# Nanobody substitutions against an SRPBCC domain protein

The binder, a nanobody, covers a patch of helices, neighboring strands and connecting loops on its target, an SRPBCC domain-containing protein from Actinomycetota. All structures and binding outcomes here are computed predictions, with nothing measured at the bench.

Target sequence: MAENLAALRFTRRYGASLEEVWQVLTDPASISRWLGPPADVDARMRTVEPGRVLELDWTRRGEGGSLVRLELAPDGAGTVLVLDHSRLEARVCMGYFGFWTPRLDRFGAELREGRR

Starting binder: EVQLVESGGGVVQPGGSLRLSCAASGFTVSNVVMYWYRQAAGIERELIATIRRYGSTHYVDSVKGRFTISRDNSENTMYLQMNSLRAEDTGLYYCARPHPERFGGIYWGQGTLVTVSS

Structure prediction before any mutation:
Amino acid sequence: MAENLAALRFTRRYGASLEEVWQVLTDPASISRWLGPPADVDARMRTVEPGRVLELDWTRRGEGGSLVRLELAPDGAGTVLVLDHSRLEARVCMGYFGFWTPRLDRFGAELREGRR
Amino acid sequence: EVQLVESGGGVVQPGGSLRLSCAASGFTVSNVVMYWYRQAAGIERELIATIRRYGSTHYVDSVKGRFTISRDNSENTMYLQMNSLRAEDTGLYYCARPHPERFGGIYWGQGTLVTVSS
Repeated sequence: MAENLAALRFTRRYGASLEEVWQVLTDPASISRWLGPPADVDARMRTVEPGRVLELDWTRRGEGGSLVRLELAPDGAGTVLVLDHSRLEARVCMGYFGFWTPRLDRFGAELREGRR
Repeated sequence: EVQLVESGGGVVQPGGSLRLSCAASGFTVSNVVMYWYRQAAGIERELIATIRRYGSTHYVDSVKGRFTISRDNSENTMYLQMNSLRAEDTGLYYCARPHPERFGGIYWGQGTLVTVSS
């Protein structure tokens, strides 16, 4: 087992409530729009605490398995989202920076549209 | 284990009504968002109605005002009341929920056929 695994952390703040953020995070129609079709990715739910924590066992072709943890916390009337992608091989870590950044931007856009 | 079983489909004339049922087991219908989809021949399944955990609903424009999604927590059952039916409403109707294990996946019922014909 490799001892030198890497991790990425993203923090995003939204005006939307915890429930609104959780809904967009976990609704399959919303996921299809913000995450997109996950080519070569099998994401399996490991831990689900509604409104607070989602952990995914993340498996992608050509990589060892990794862990994605999304955690929500109150930020006044809004929400802080923290995404930790850990247990990454160092060689793929920068690729995941490029992977998550535009998808989290789309996630923010989904929240603005989902309030309708 | 999660199961969804639709019923209530059939043949009806334009302007008529049907109520579809989705009996759920392995989870409580009020604890997750639930959906109705429909599929006409030769096209992809279309999301038509949503009911969220706290009861808020959403409809695609083509059914808004004619269809009503609801649930009965004591029966653990979701419903779709369809009024003022049109020929273009013909298709297979599926109840659905987020897949309990695959992130981003959808768990589908078997479908129930609705045919609107004169």

Numbering runs sequentially along each chain, without an antibody scheme. Each step modifies the incumbent, the best binder so far, which is replaced only by a variant predicted to bind better.

## Step 1: I106Y

I106, in the binder's CDR3 loop, rests against target P28. I106Y is modeled here, and it appears to impair binding. The variant has no reliable pose, so contacts cannot explain the loss.

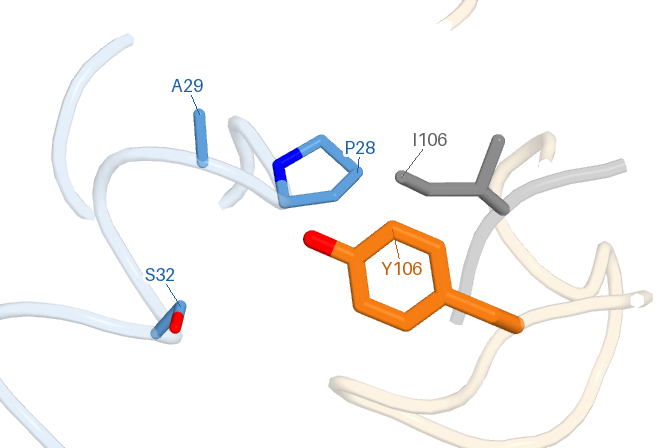
I106Y near target P28, A29 and S32, with the old side chain gray, the new one orange and target residues blue. These views use one predicted model apiece and draw its polar contacts as dashes; the discussion ignores those that don't recur across predictions.

## Step 2: G104L

G104 in CDR3 grazes target P28 and I31. Due to G104L, the predicted interaction is undermined. No dependable pose emerges; the loop may need glycine's small size or backbone freedom.

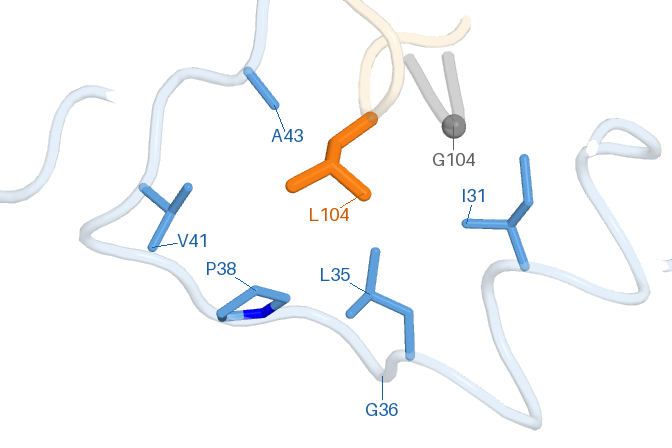
G104L with target I31, L35, V41 and A43.

## Step 3: Y35R

Y35 in CDR1 hydrogen-bonds to target D27 and lies against P28. The binder bearing Y35R is predicted to engage about as tightly as the incumbent. The pose shifts: R35 forms a salt bridge with target D27 and binder Y37 hydrogen-bonds to it, while binder R52 leaves target Q23. Gains and losses plausibly cancel.

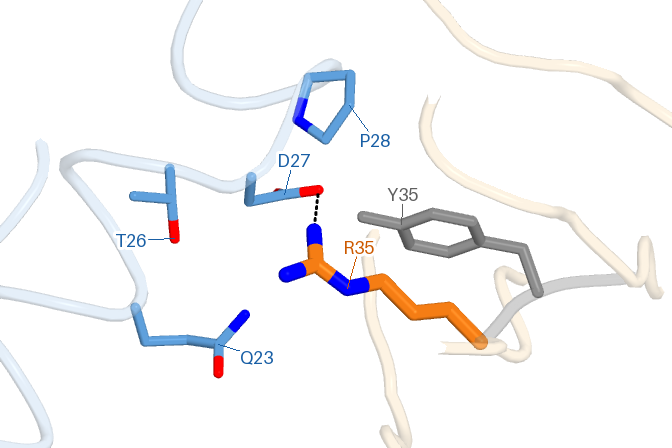
Y35R with target Q23, T26, D27 and P28.

## Step 4: F103W

F103 in CDR3 sits among target I31, W34, L35, A43, M45, L54 and L56, its backbone hydrogen-bonded to that of A43. The F103W variant is a keeper, with better predicted binding. W103 retains those contacts, reaches target W58 and hydrogen-bonds to the backbone of target L25. The larger ring probably fills this hydrophobic pocket better, and it brings an NH donor that phenylalanine lacks.

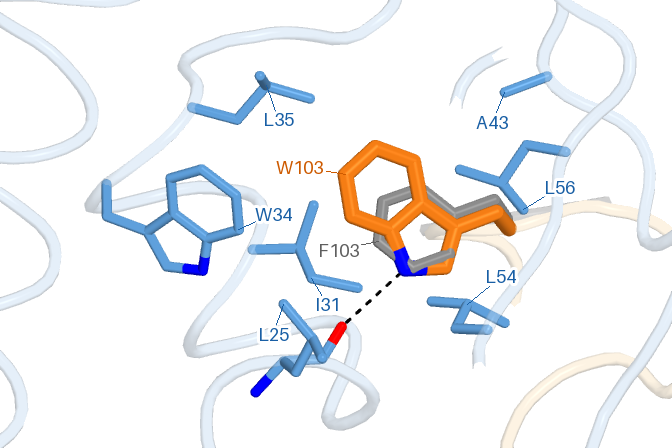
F103W among target L25, I31, W34, L35, A43, L54 and L56.

## Step 5: R53I, E101V, I106L

R53 in CDR2 brushes target E19, W22 and P50. In CDR3, E101 shares a backbone hydrogen bond with target M45, and I106 meets target P28. Benchmarked against the incumbent, the R53I, E101V, I106L variant ranks about equally for predicted binding.

I53 skims target W22, L106 stays on P28, and V101 keeps the backbone bond while adding contact with target R44. However, binder R102 loses its packing on R44, and W103 loses its packing on target M45 and W58. The individual effects cannot be separated.

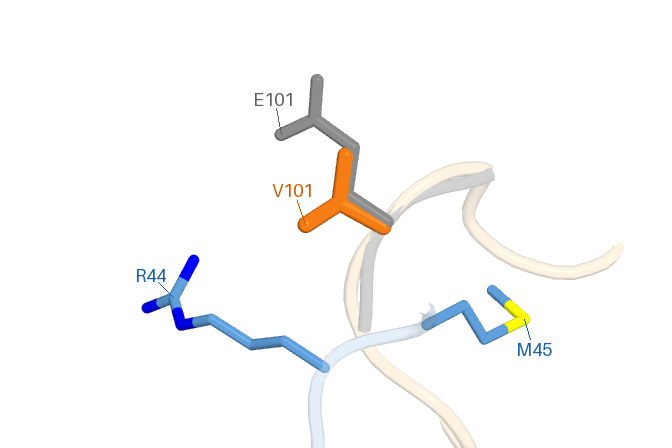
E101V with target R44 and M45.

## Step 6: P98A

P98 in CDR3 lies against target P28. When P98A is modeled, binding appears essentially unaffected. Alanine keeps the contact, suggesting that a small side chain suffices.

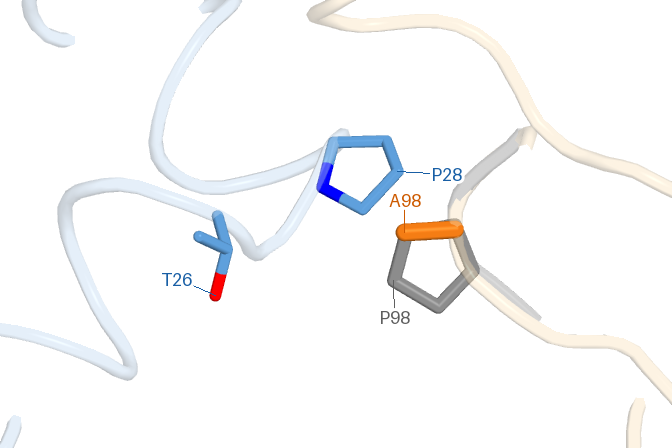
P98A with target T26 and P28.

## Step 7: S56N

S56 in CDR2 has no lasting contact with the target. With S56N, the predicted interaction is undisturbed. Asparagine makes none either, which probably explains the indifference.

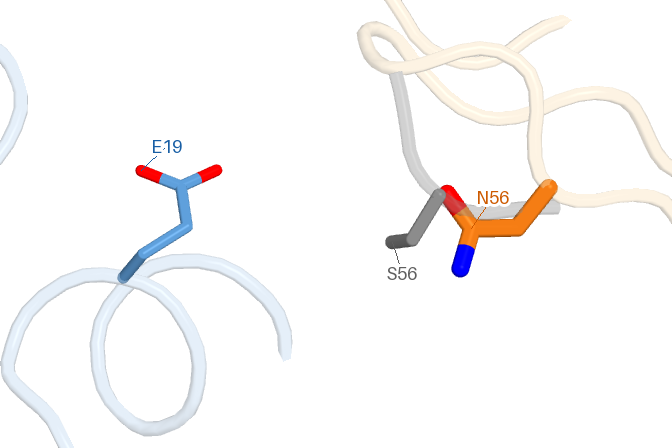
S56N with target E19.

## Step 8: R52Y

R52 in CDR2 leans on target Q23. The binder bearing R52Y is predicted to engage more tightly and becomes the incumbent. Y52 has the same partner, so the contacts leave the gain unexplained, though a rigid ring may offer the glutamine a better surface.

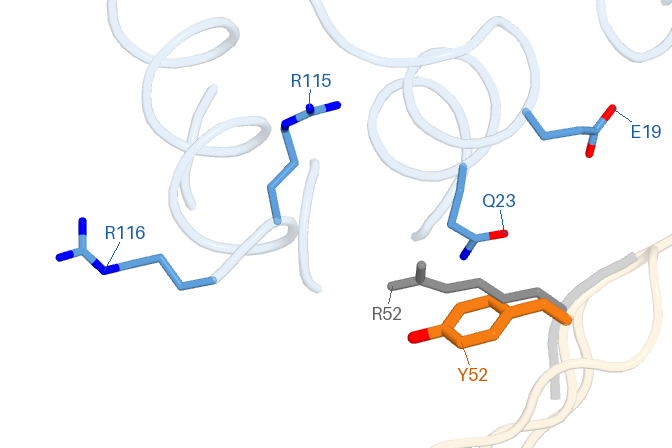
R52Y with target E19, Q23, R115 and R116.

## Step 9: P98F

Binder P98 still meets target P28. The P98F variant is dropped, with far worse predicted binding. It yields no trustworthy pose. Since alanine is tolerated here, the likely problem is too little room for a phenyl ring.

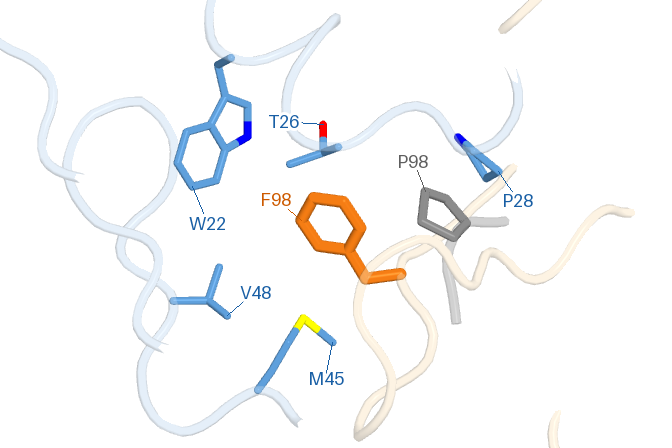
P98F with target W22, T26, P28, M45 and V48.

## Step 10: Y54L

Y54 in CDR2 rests on target E19. Benchmarked against the incumbent, Y54L ranks higher for predicted binding and is carried forward. Leucine rests on E19 too, so the contacts offer no clear reason.

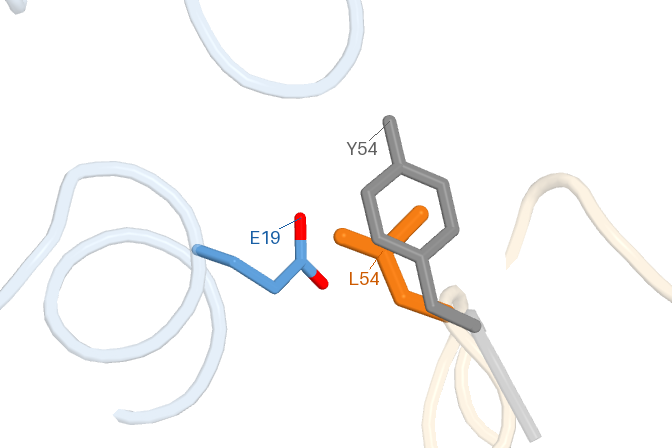
Y54L beside target E19.

## Step 11: R53W

Binder R53 now lies against target E19 and P50, forming a salt bridge with E19. R53W is modeled, and it appears to weaken binding. W53 spreads over target E19, W22, P50 and G51, and binder E101 gains a salt bridge with target R44. In this background, those additions apparently fail to repay the lost charge pair.

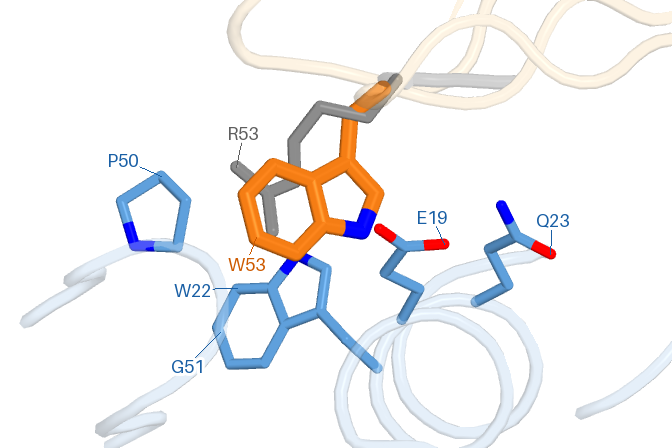
R53W with target E19, W22, Q23, P50 and G51.

## Step 12: Y35W, Y52I, R53G

Binder Y35 hydrogen-bonds to target D27, Y52 covers target Q23, and R53 holds target E19 and P50. Due to Y35W, Y52I and R53G together, the predicted interaction is severely undermined.

W35 touches target P28 but lacks the D27 bond, while I52 and G53 make no stable contact. Binder P98 and W103 lose packing on target P28 and M45 respectively, although E101 gains a salt bridge with target R44. The damage probably reflects several supports disappearing at once.

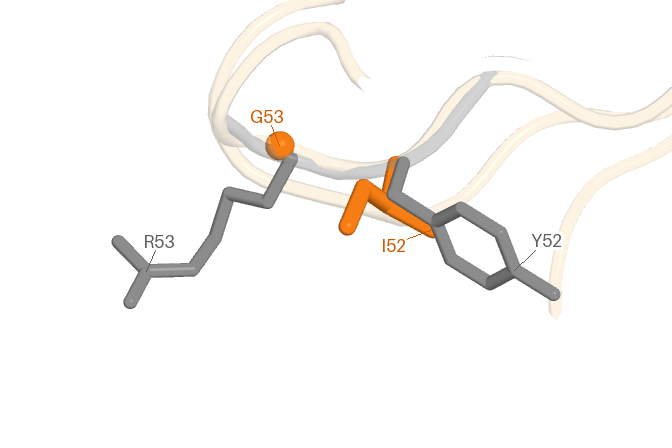
R53G and Y52I, with the old binder laid onto the new pose and no target residue close enough to draw.

## Step 13: I106Y

Binder I106 remains against target P28. The binder bearing I106Y is expected to engage about as tightly as the incumbent, so isoleucine stays. Tyrosine preserves the P28 contact. The contrast with step 1 suggests that its effect depends on the rest of the binder.

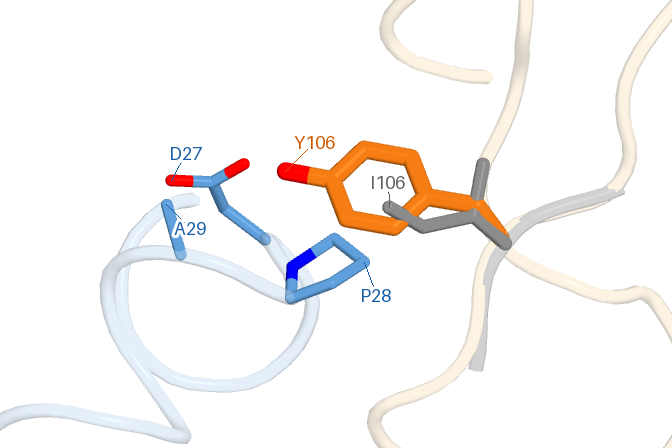
I106Y with target D27, P28 and A29.

## Step 14: N31R

N31 in CDR1 just reaches target P50. The N31R variant brings no predicted gain or loss. Arginine's contact is equally faint, consistent with a position on the rim of the interface.

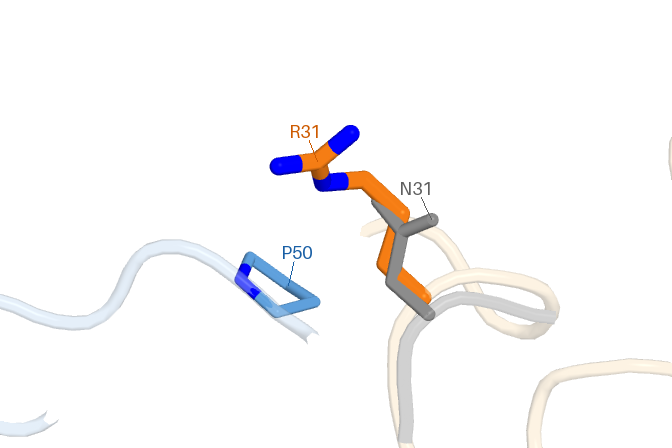
N31R near target P50.

## Step 15: P100K

P100 in CDR3 makes glancing contact with target M45. Benchmarked against the incumbent, P100K ranks far lower for predicted binding. Lysine also grazes M45, and binder E101 gains a salt bridge with target R44, but binder R53 loses target E19 and P50, salt bridge included. Proline may hold CDR3 in a shape that seats the other loops.

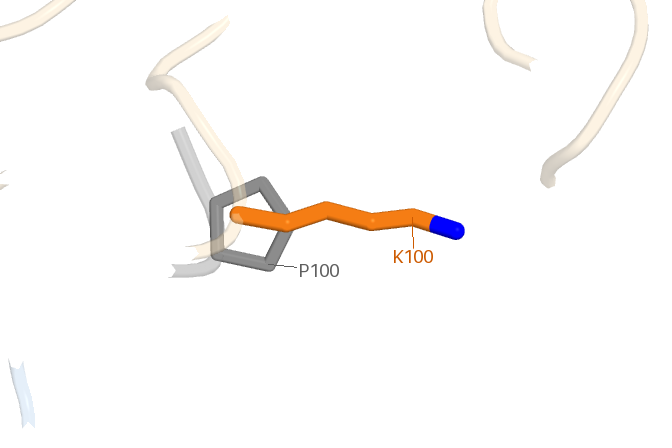
P100K, with no target residue close enough to draw.

## Step 16: V33S

V33 in CDR1 makes no consistent target contact. V33S is modeled and appears to enhance binding, so it joins the incumbent. Serine has no consistent partner in this variant either, leaving the gain unexplained by contacts.

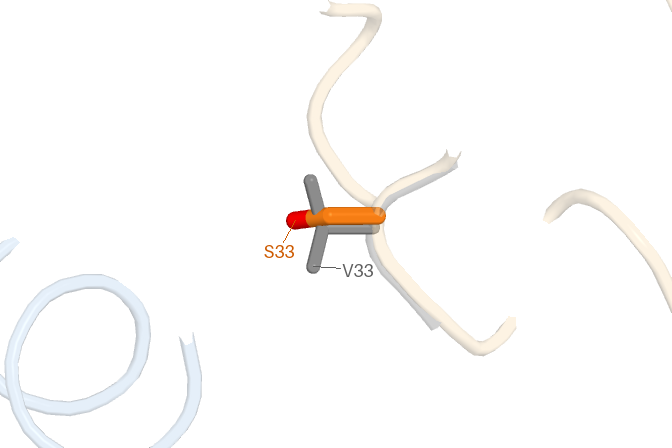
V33S, with no target residue near enough to show.

## Step 17: R53W, L54Y, I106Y

Binder R53 touches target P50 and forms a salt bridge with E19, binder L54 also meets E19, and I106 meets target P28. Due to R53W, L54Y and I106Y together, the predicted interaction is reinforced, and all three are kept.

W53 covers target E19, W22, P50 and G51 and hydrogen-bonds to the E19 backbone. Y54 and Y106 keep their predecessors' partners. Binder S33 gains a hydrogen bond to target Q23, while Y35 loses its packing on target P28.

None of these three residues is favored in the earlier single comparisons. The new hydrogen bonds suggest that they fit better in combination, perhaps helped by S33, but no one substitution can take the credit.

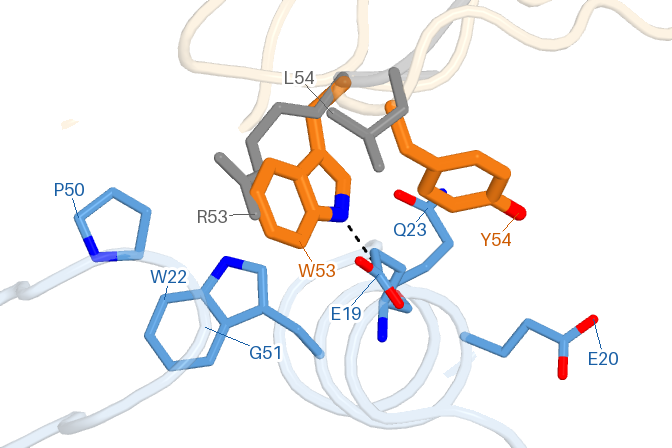
R53W and L54Y with target E19, E20, W22, Q23, P50 and G51.

## The final design

The step 17 variant is the best overall, with a confidently modeled interface and far better predicted binding than the start. It carries V33S, R52Y, R53W, F103W and I106Y, with position 54 back at tyrosine.

Final binder: EVQLVESGGGVVQPGGSLRLSCAASGFTVSNVSMYWYRQAAGIERELIATIYWYGSTHYVDSVKGRFTISRDNSENTMYLQMNSLRAEDTGLYYCARPHPERWGGYYWGQGTLVTVSS

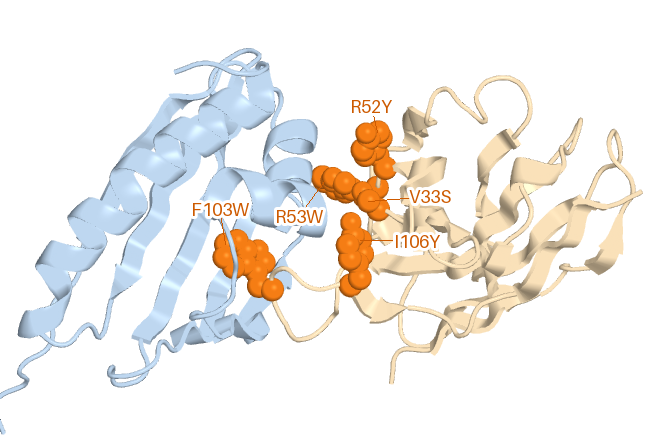
The final complex, with the target pale blue, the binder pale orange and side chains that differ from the start as orange spheres.

## What this target wants from a binder

The predictions favor tryptophan at binder position 103, filling the hydrophobic pocket and hydrogen-bonding to the backbone of target L25. Beside it, binder positions 101 and 103 form backbone bonds with target M45 and A43. The surrounding loop does best with P100, G104 and a small residue at 98, while isoleucine or, in a suitable background, tyrosine at 106 covers target P28.

On the more polar surface, the models favor binder Y52 and S33 at target Q23, and a hydrogen-bond donor such as Y35 for target D27. Around target E19, the preference depends on context: binder R53 with L54 serves well, while W53 with Y54 ranks higher alongside S33 and Y106.

The predictions argue against bulk at 98 or 104, lysine in place of P100, and stripping the contacts of 35, 52 and 53 together. A residue that scarcely contacts the target is not necessarily free to change.